Tuning a minibinder against a bacterial WYL domain-containing protein

The target is a bacterial WYL domain-containing protein, or possibly one domain of it: MKRIGEYYRETVMSLPKKERELREFEHISDELTIERDLFGWQLYSDKKYIECRSEEEARYLRVFFSMGLNEIYVPKNDEYLKSILPELEKLKKRTDEIIDDYLYGILSRKKRAQIRHAVYMEITAQET

The starting binder has 64 residues and three helices: QGLKDLTPEERKVFEELEALFKKHGLPYEEVIQPQIDEVFKDDEIFFGTLENVLEAMKKVLNSQ

In silico complex, binder last:
């Protein structure tokens, strides 16, 4: 069975350090939007944004930053990033559906946030 | 399709989820029963994700 943290470890943290890059984005809102302008792709959190090298990088960063992370490693190779992104988005969508759709109305927002944080801890704390 | 078509591993996850719901007074059948058909449509990653959330729920609900 696949989990988002396992998939991240197997596909990104398994890469040599020279083949992955730490991306940081200090943000308050976990509601993130992807915008395109003359200069490329941006990932917005409220009024703040970061530049992304492609739509795929913006989508990748949105997966993890919308979970409340402020940093995550991303593969440097664009074709590799494209190859792993669909599975990451499916895993994120399933996580959101279970926490926010299935548990909505029976667990408080605080409880659902605590559960989401516990899932988040699997992604990052075990990766250090 | 229904719960009877689940593998033993998949059935155990739902049994543990039901037990957790009962322990904490949560409405298992009202929440989970409507979602069963979605499980069978996209189950290749669904059970891994469900087990991940179940373990997180145990930590949060049983520690409080």
């Amino acid at each position: 069975m696949k989990r988002i943290g396992e998939y991240y470890r197997e596909t990104v943290m398994s890469l040599p350090k020279k083949e992955r890059e730490l991306r940081e984005f200090e943000h308050i809102s976990d509601e993130l939007t992807i915008e395109r302008d003359l200069f490329g792709w941006q990932l917005y959190s409220d009024k703040k944004y970061i530049e992304c090298r492609s739509e795929e990088e913006a989508r990748y960063l949105r997966v993890f930053f919308s979970m409340g992370l402020n940093e995550i490693y991303v593969p440097k190779n664009d074709e590799y990033l494209k190859s792993i992104l669909p599975e990451l988005e499916k895993l994120k969508k399933r996580t959101d559906e279970i926490i926010d759709d299935y548990l909505y109305g029976i667990l408080s927002r605080k409880k659902r946030a605590q559960i989401r944080h516990a899932v988040y801890m699997e992604i990052t704390a075990q990766e250090t | 399709q229904g719960l009877k078509d689940l593998t033993p591993e998949e059935r155990k996850v739902f049994e543990e989820l039901e037990a957790l719901f009962k322990k904490h007074g949560l409405p298992y059948e009202e929440v989970i029963q409507p979602q069963i058909d979605e499980v069978f449509k996209d189950d290749e990653i669904f059970f891994g994700t469900l087990e991940n959330v179940l373990e997180a729920m145990k930590k949060v609900l049983n520690s409080q």

The site is mostly helical. The target's L91, I98, I99, Y102, L103 and I115 form a hydrophobic surface that extends to loop residues I106 and L107, with charges at R3, K90, R94 and E122. Binder helix 3 makes most of the starting contacts. All structures and outcomes here come from computation, not experiment. Every edit is to the binder, and each trial is compared with the parent, the best design so far.

1. The binder carrying V53I/E55K is predicted to underperform the parent. In helix 3, V53 rests against the target's I98 and I99, while E55 pairs with its R3. The variant cannot be placed reliably, but isoleucine may crowd a snug contact, and lysine would face a like charge.

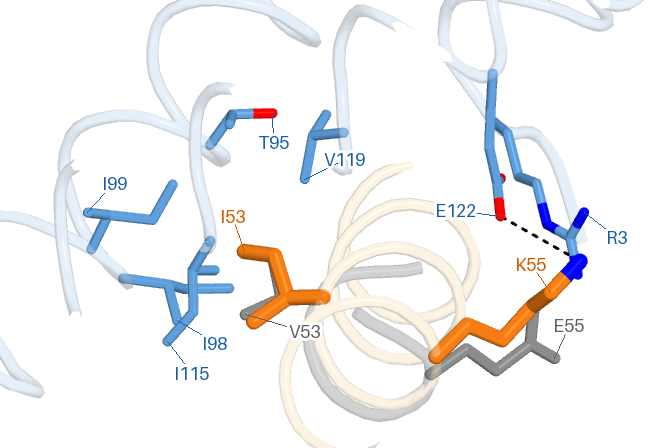
V53I/E55K near target R3, I98 and I99, with old side chains gray, new ones orange and target residues blue. These views use one predicted model apiece and draw its polar contacts as dashes; the text follows the consensus of the predictions, so the two can differ.

2. For A56F/M57Y, the computed result is much weaker binding. The parent's A56 meets target I115 and A118, and its M57 meets target L103 and I115. No dependable pose emerges, though two aromatic rings plausibly overfill this patch.

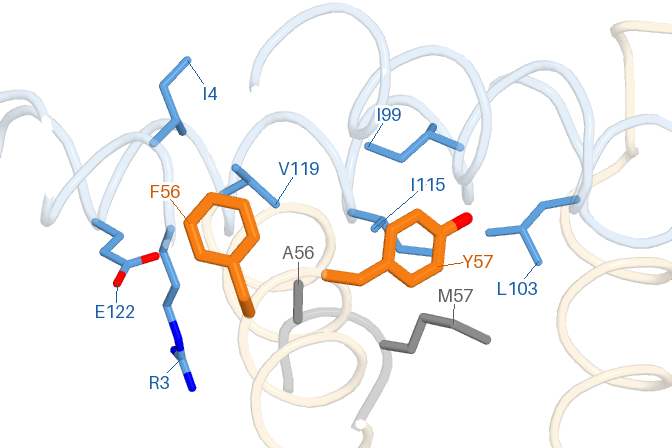
A56F/M57Y laid onto the parent's pose, near target L103 and I115.

3. T49I/N52E produces weaker predicted binding. T49 lies against target R94, T95 and I98, while N52 touches target R3 and hydrogen-bonds to E122. The new contacts are uncertain, but isoleucine adds bulk, and glutamate may be repelled by E122.

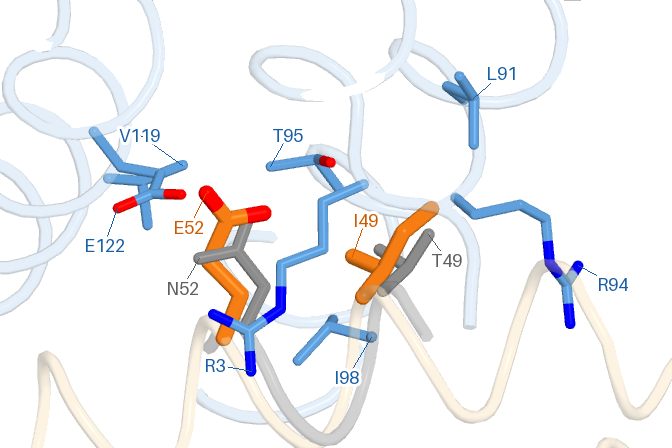
T49I/N52E near target R3, R94, T95 and E122.

4. The M57S/V60F variant performs far worse than the parent in the model. Late in helix 3, M57 and V60 both cover target I115, and V60 also meets target Q114. With no reliable pose, one can only infer that serine removes hydrophobic packing that phenylalanine cannot restore from a turn away.

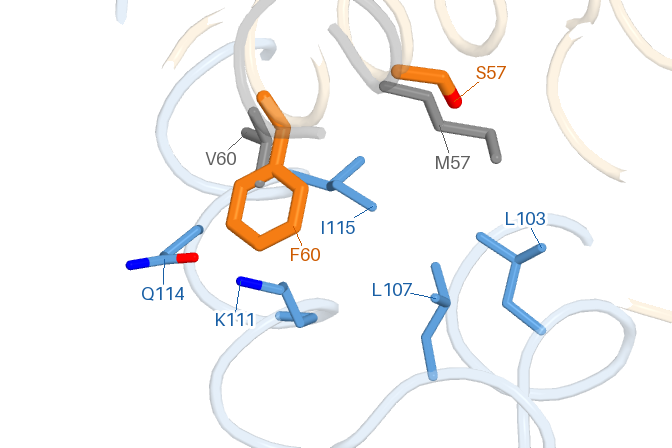
M57S/V60F laid onto the parent's pose, near target L103, Q114 and I115.

5. The V53I/V60A variant is expected to bind far more weakly than the parent. Its placement is unresolved. V53I also appears in the milder loss of trial 1, so V60A seems costlier than E55K, perhaps because alanine falls short of target Q114 and I115.

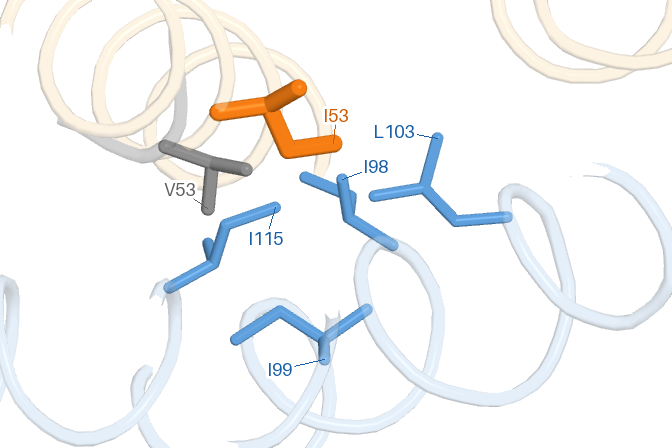
V53I laid onto the parent's pose, near target I98 and I99.

6. When L26F/N52R is introduced, predicted binding declines sharply. L26, in a binder loop, normally touches target L107. Arginine at 52 could in principle pair with target E122, but it would also approach target R3. Without a trustworthy pose, neither edit can be singled out.

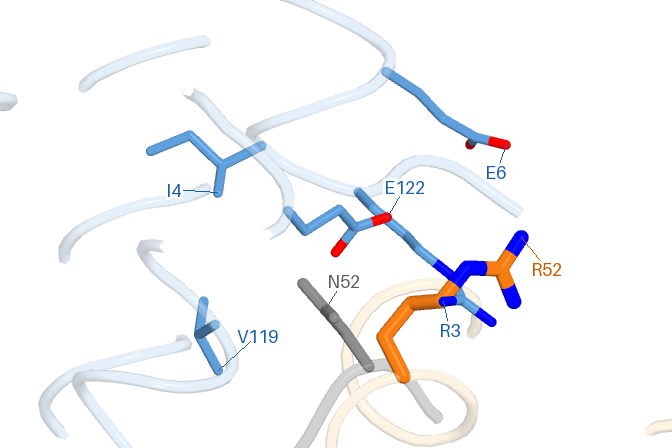
N52R laid onto the parent's pose, near target R3 and E122.

7. With N52D/L61E, the binder falls far short of the parent in predicted binding. Aspartate lacks the amide that can donate a hydrogen bond to target E122. Glutamate replaces a leucine lying along target K111, and the possible charge pair does not rescue the variant, whose contacts remain undetermined.

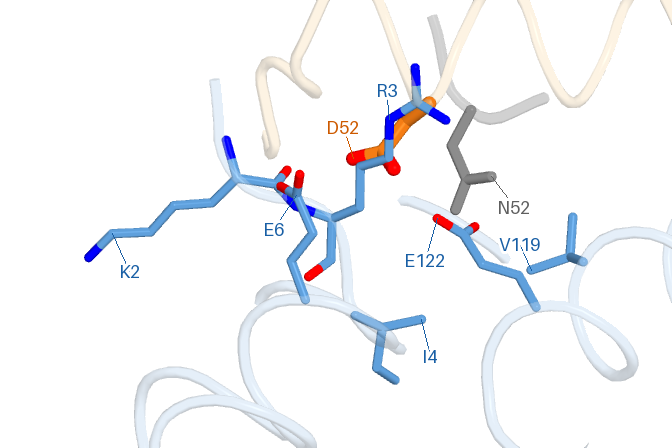
N52D laid onto the parent's pose, near target R3 and E122.

8. The computation for E30R/T49A gives tighter binding, and both edits are carried forward. Position 30, in helix 2, has no steady target contact before or after. A49 keeps target R94 but gives up T95 and I98, and binder E51 loses its salt bridge to target R3. These contacts do not explain the gain, though alanine's small size and helix preference may help.

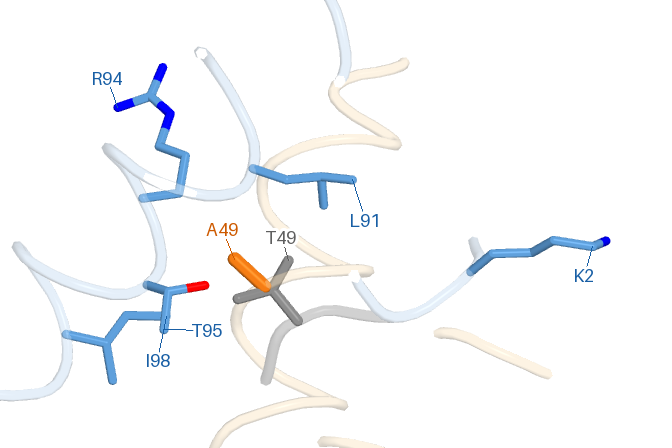
T49A near target R94, T95 and I98.

9. E55Y/V60L yields much weaker modelled binding. E55 only grazes target R3 in this parent, whereas V60 still sits against target Q114 and I115. That casts suspicion on leucine's longer shape, but the variant has no settled pose and tyrosine may contribute.

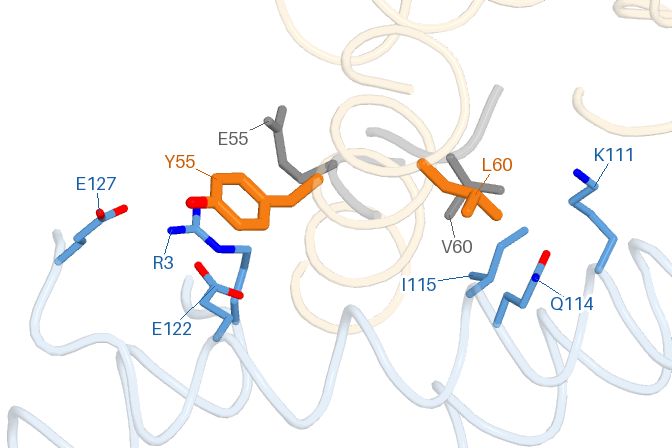
E55Y/V60L near target R3, Q114 and I115.

10. The P27L/V60S variant is predicted to perform far worse than the parent. The binder's P27 contacts target I106 and may stiffen its own loop, while serine at 60 offers a small polar group to target I115. Either change could hurt, and no reliable pose separates them.

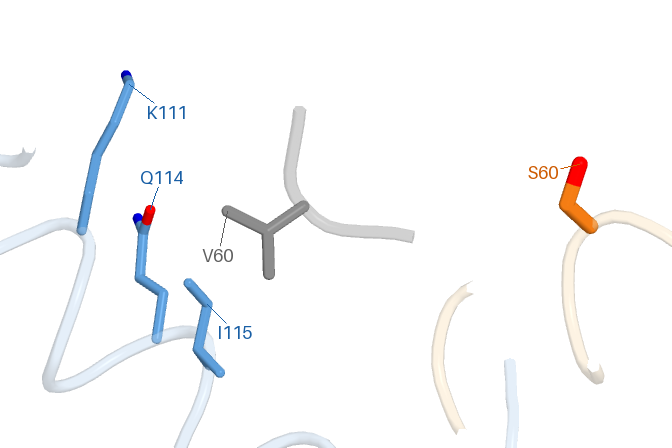
V60S laid onto the parent's pose, near target Q114 and I115.

11. The G48A/E55D variant is expected to bind more strongly, and it becomes the parent. G48 only brushes target K2, R3 and L91, whereas A48 packs against target M1 and probably steadies helix 3. The shorter D55 turns a glancing contact with target R3 into a salt bridge. Both edits could contribute.

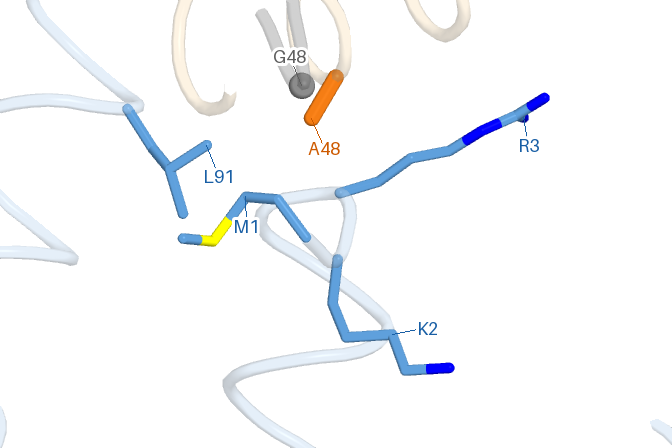
G48A near target M1, K2, R3 and L91.

12. With I45W/V53M introduced, modelled binding drops steeply. W45 keeps target E87, K90 and L91 but loses M1, and M53 keeps target I98 but trades I99 for L103. Binder L26 also leaves target I106, and binder N52 loses its hydrogen bond to target E122. The extra bulk seems to disturb seating across the interface.

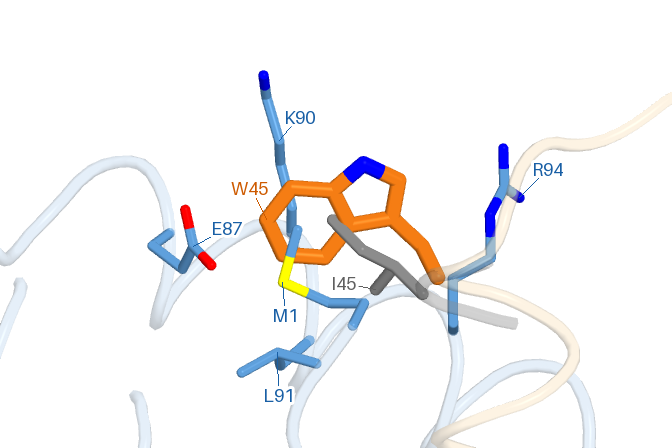
I45W near target M1, E87, K90 and L91.

13. The binder carrying E51Q/V60E is predicted to trail the parent by a wide margin. E51 hardly reaches target R3, so the likelier cause is a charge replacing V60 beside target I115. The variant's own contacts cannot be assigned.

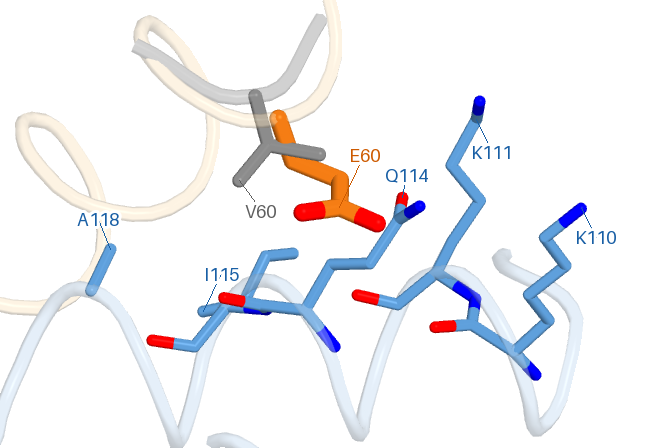
V60E laid onto the parent's pose, near target K111, Q114 and I115.

14. For E44Q/M57P, computed binding is much weaker. E44 merely skims target M1, but M57 covers target L103 and I115. No clear pose results; proline within helix 3 probably sacrifices both that packing and a backbone hydrogen bond.

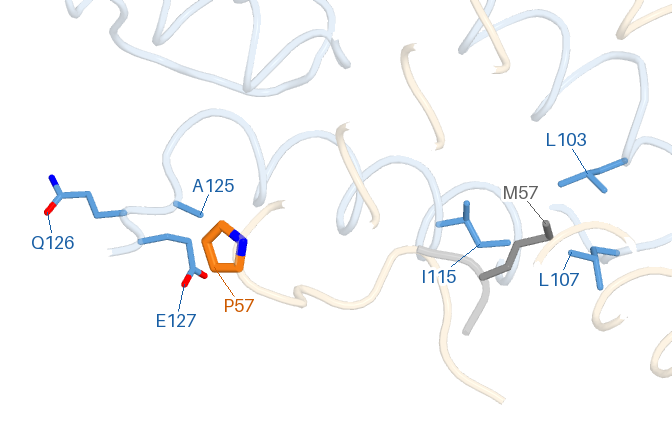
M57P laid onto the parent's pose, near target L103 and I115.

15. E38T/V53L produces a large predicted loss of binding. Threonine removes the helix 2 carboxylate that pairs with target R94, and leucine enlarges the side chain facing target I98 and I99. The pose is uncertain, but every larger residue tried at 53 has accompanied a loss.

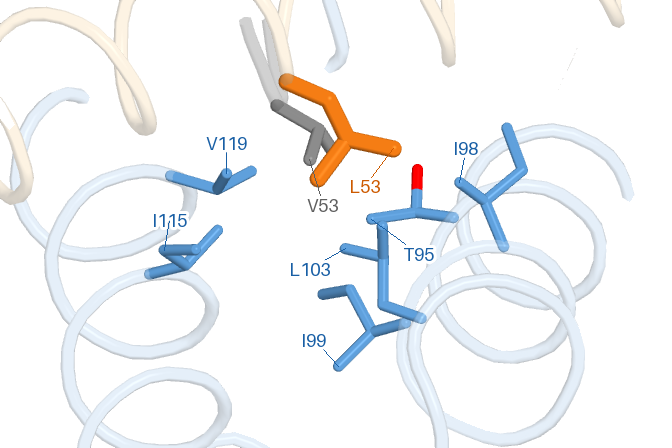
V53L near target I98, I99 and L103.

16. The D43P/I45V variant performs worse than the parent in the model. Proline removes the binder loop's salt bridges to target K90 and R94, while V45 keeps target K90 and L91 but loses M1 and E87. New contacts from binder F21 and R30 to target I106 do not compensate.

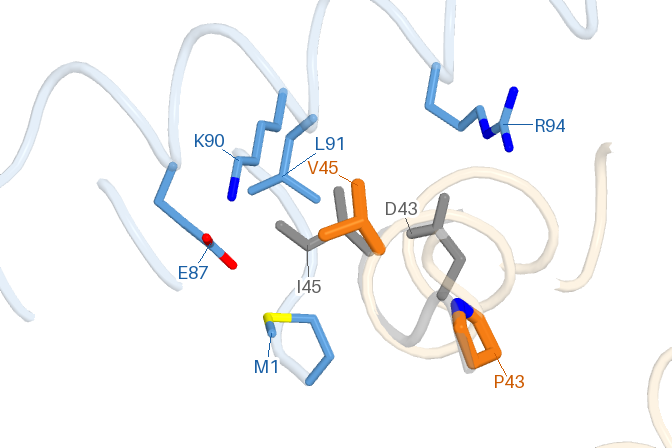
D43P/I45V near target K90, L91 and R94.

17. The Q35L/E44P variant is expected to bind more strongly, and both edits are kept. L35, in helix 2, meets target Y102 as glutamine did, but offers the ring a more hydrophobic surface. P44 firms up a marginal contact with target M1 at the start of helix 3, where proline is generally comfortable. Binder F21 also gains contact with target I106. The credit cannot be divided between the edits.

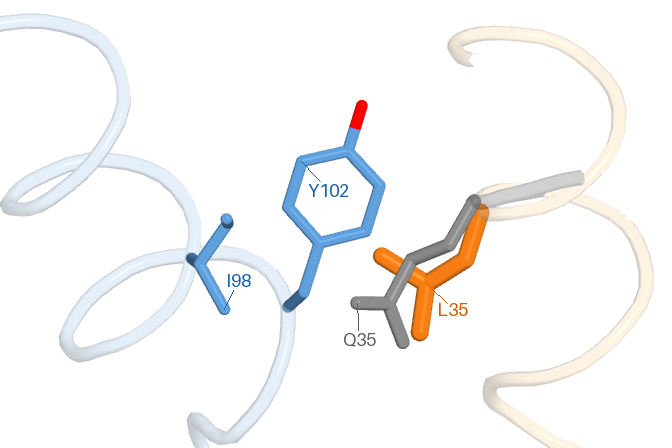
Q35L near target I98 and Y102.

18. When I45V/F47L is introduced, predicted binding holds about steady, and the parent stays. Valine touches target K90 and L91 just as isoleucine does, and position 47 has no lasting target contact either way. This points to D43P as the liability in trial 16, although the parent has since changed.

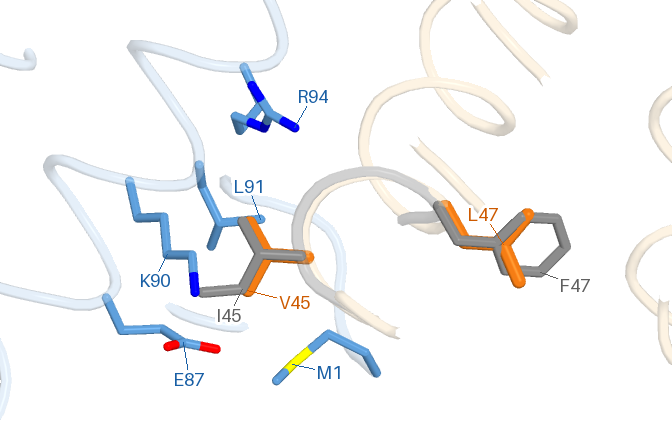
I45V/F47L near target K90 and L91.

19. The binder carrying I45M/D55G is predicted to underperform the parent. M45 adds target E87 to its contacts with K90 and L91, but G55 gives up the salt bridge to target R3 and may loosen the helix. Glycine is a plausible cause, though methionine is not cleared.

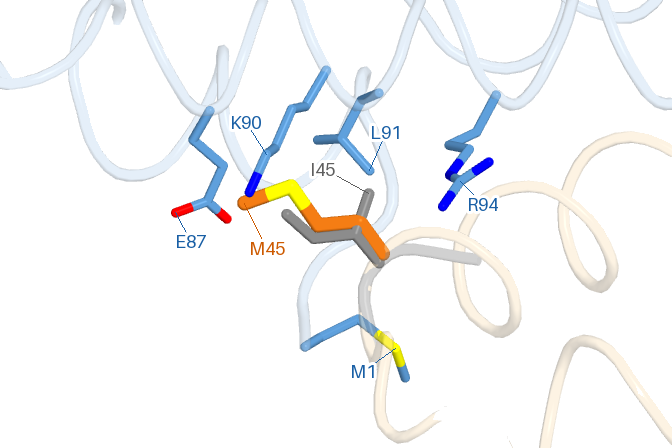
I45M near target E87, K90 and L91.

The best design comes from trial 17. It carries E30R/Q35L/E44P/G48A/T49A/E55D and is predicted to bind far better than the start: QGLKDLTPEERKVFEELEALFKKHGLPYERVIQPLIDEVFKDDPIFFAALENVLDAMKKVLNSQ

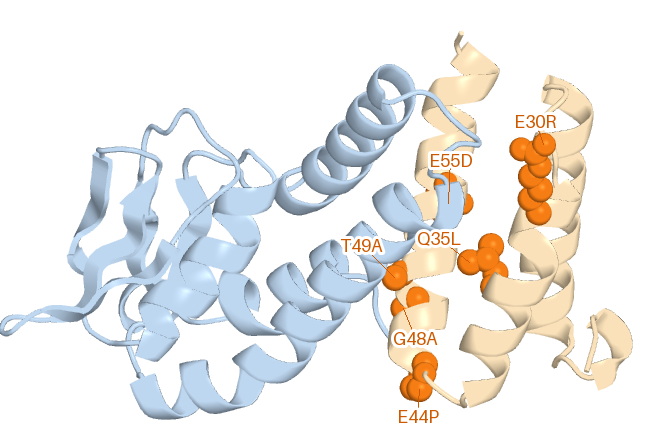
The final complex, with the target pale blue, the binder pale orange and side chains that differ from the start as orange spheres.

The predictions favor a closely fitted hydrophobic face on binder helix 3: F46, L50 and V53 around target I98, then A56, M57 and V60 around target I115. They favor keeping valine at 53 and 60 and methionine at 57, since every replacement accompanies a loss, although always alongside a second edit. Binder position 45 appears to accept isoleucine or valine against target K90 and L91. Beside this face, binder F21, L26, P27 and V31 cover the target's I106–L107 loop, and binder L35 meets target Y102.

At the rim, the predictions favor acidic binder residues at 38 and 43 for target R94, and aspartate at 55 for target R3. They also favor proline at binder position 44, alanines at 48 and 49, and the original asparagine at 52. The changes they disfavor are added bulk in the central patch, small or polar replacements for its hydrophobic residues, removal of those rim acids, and proline or glycine in the middle of helix 3.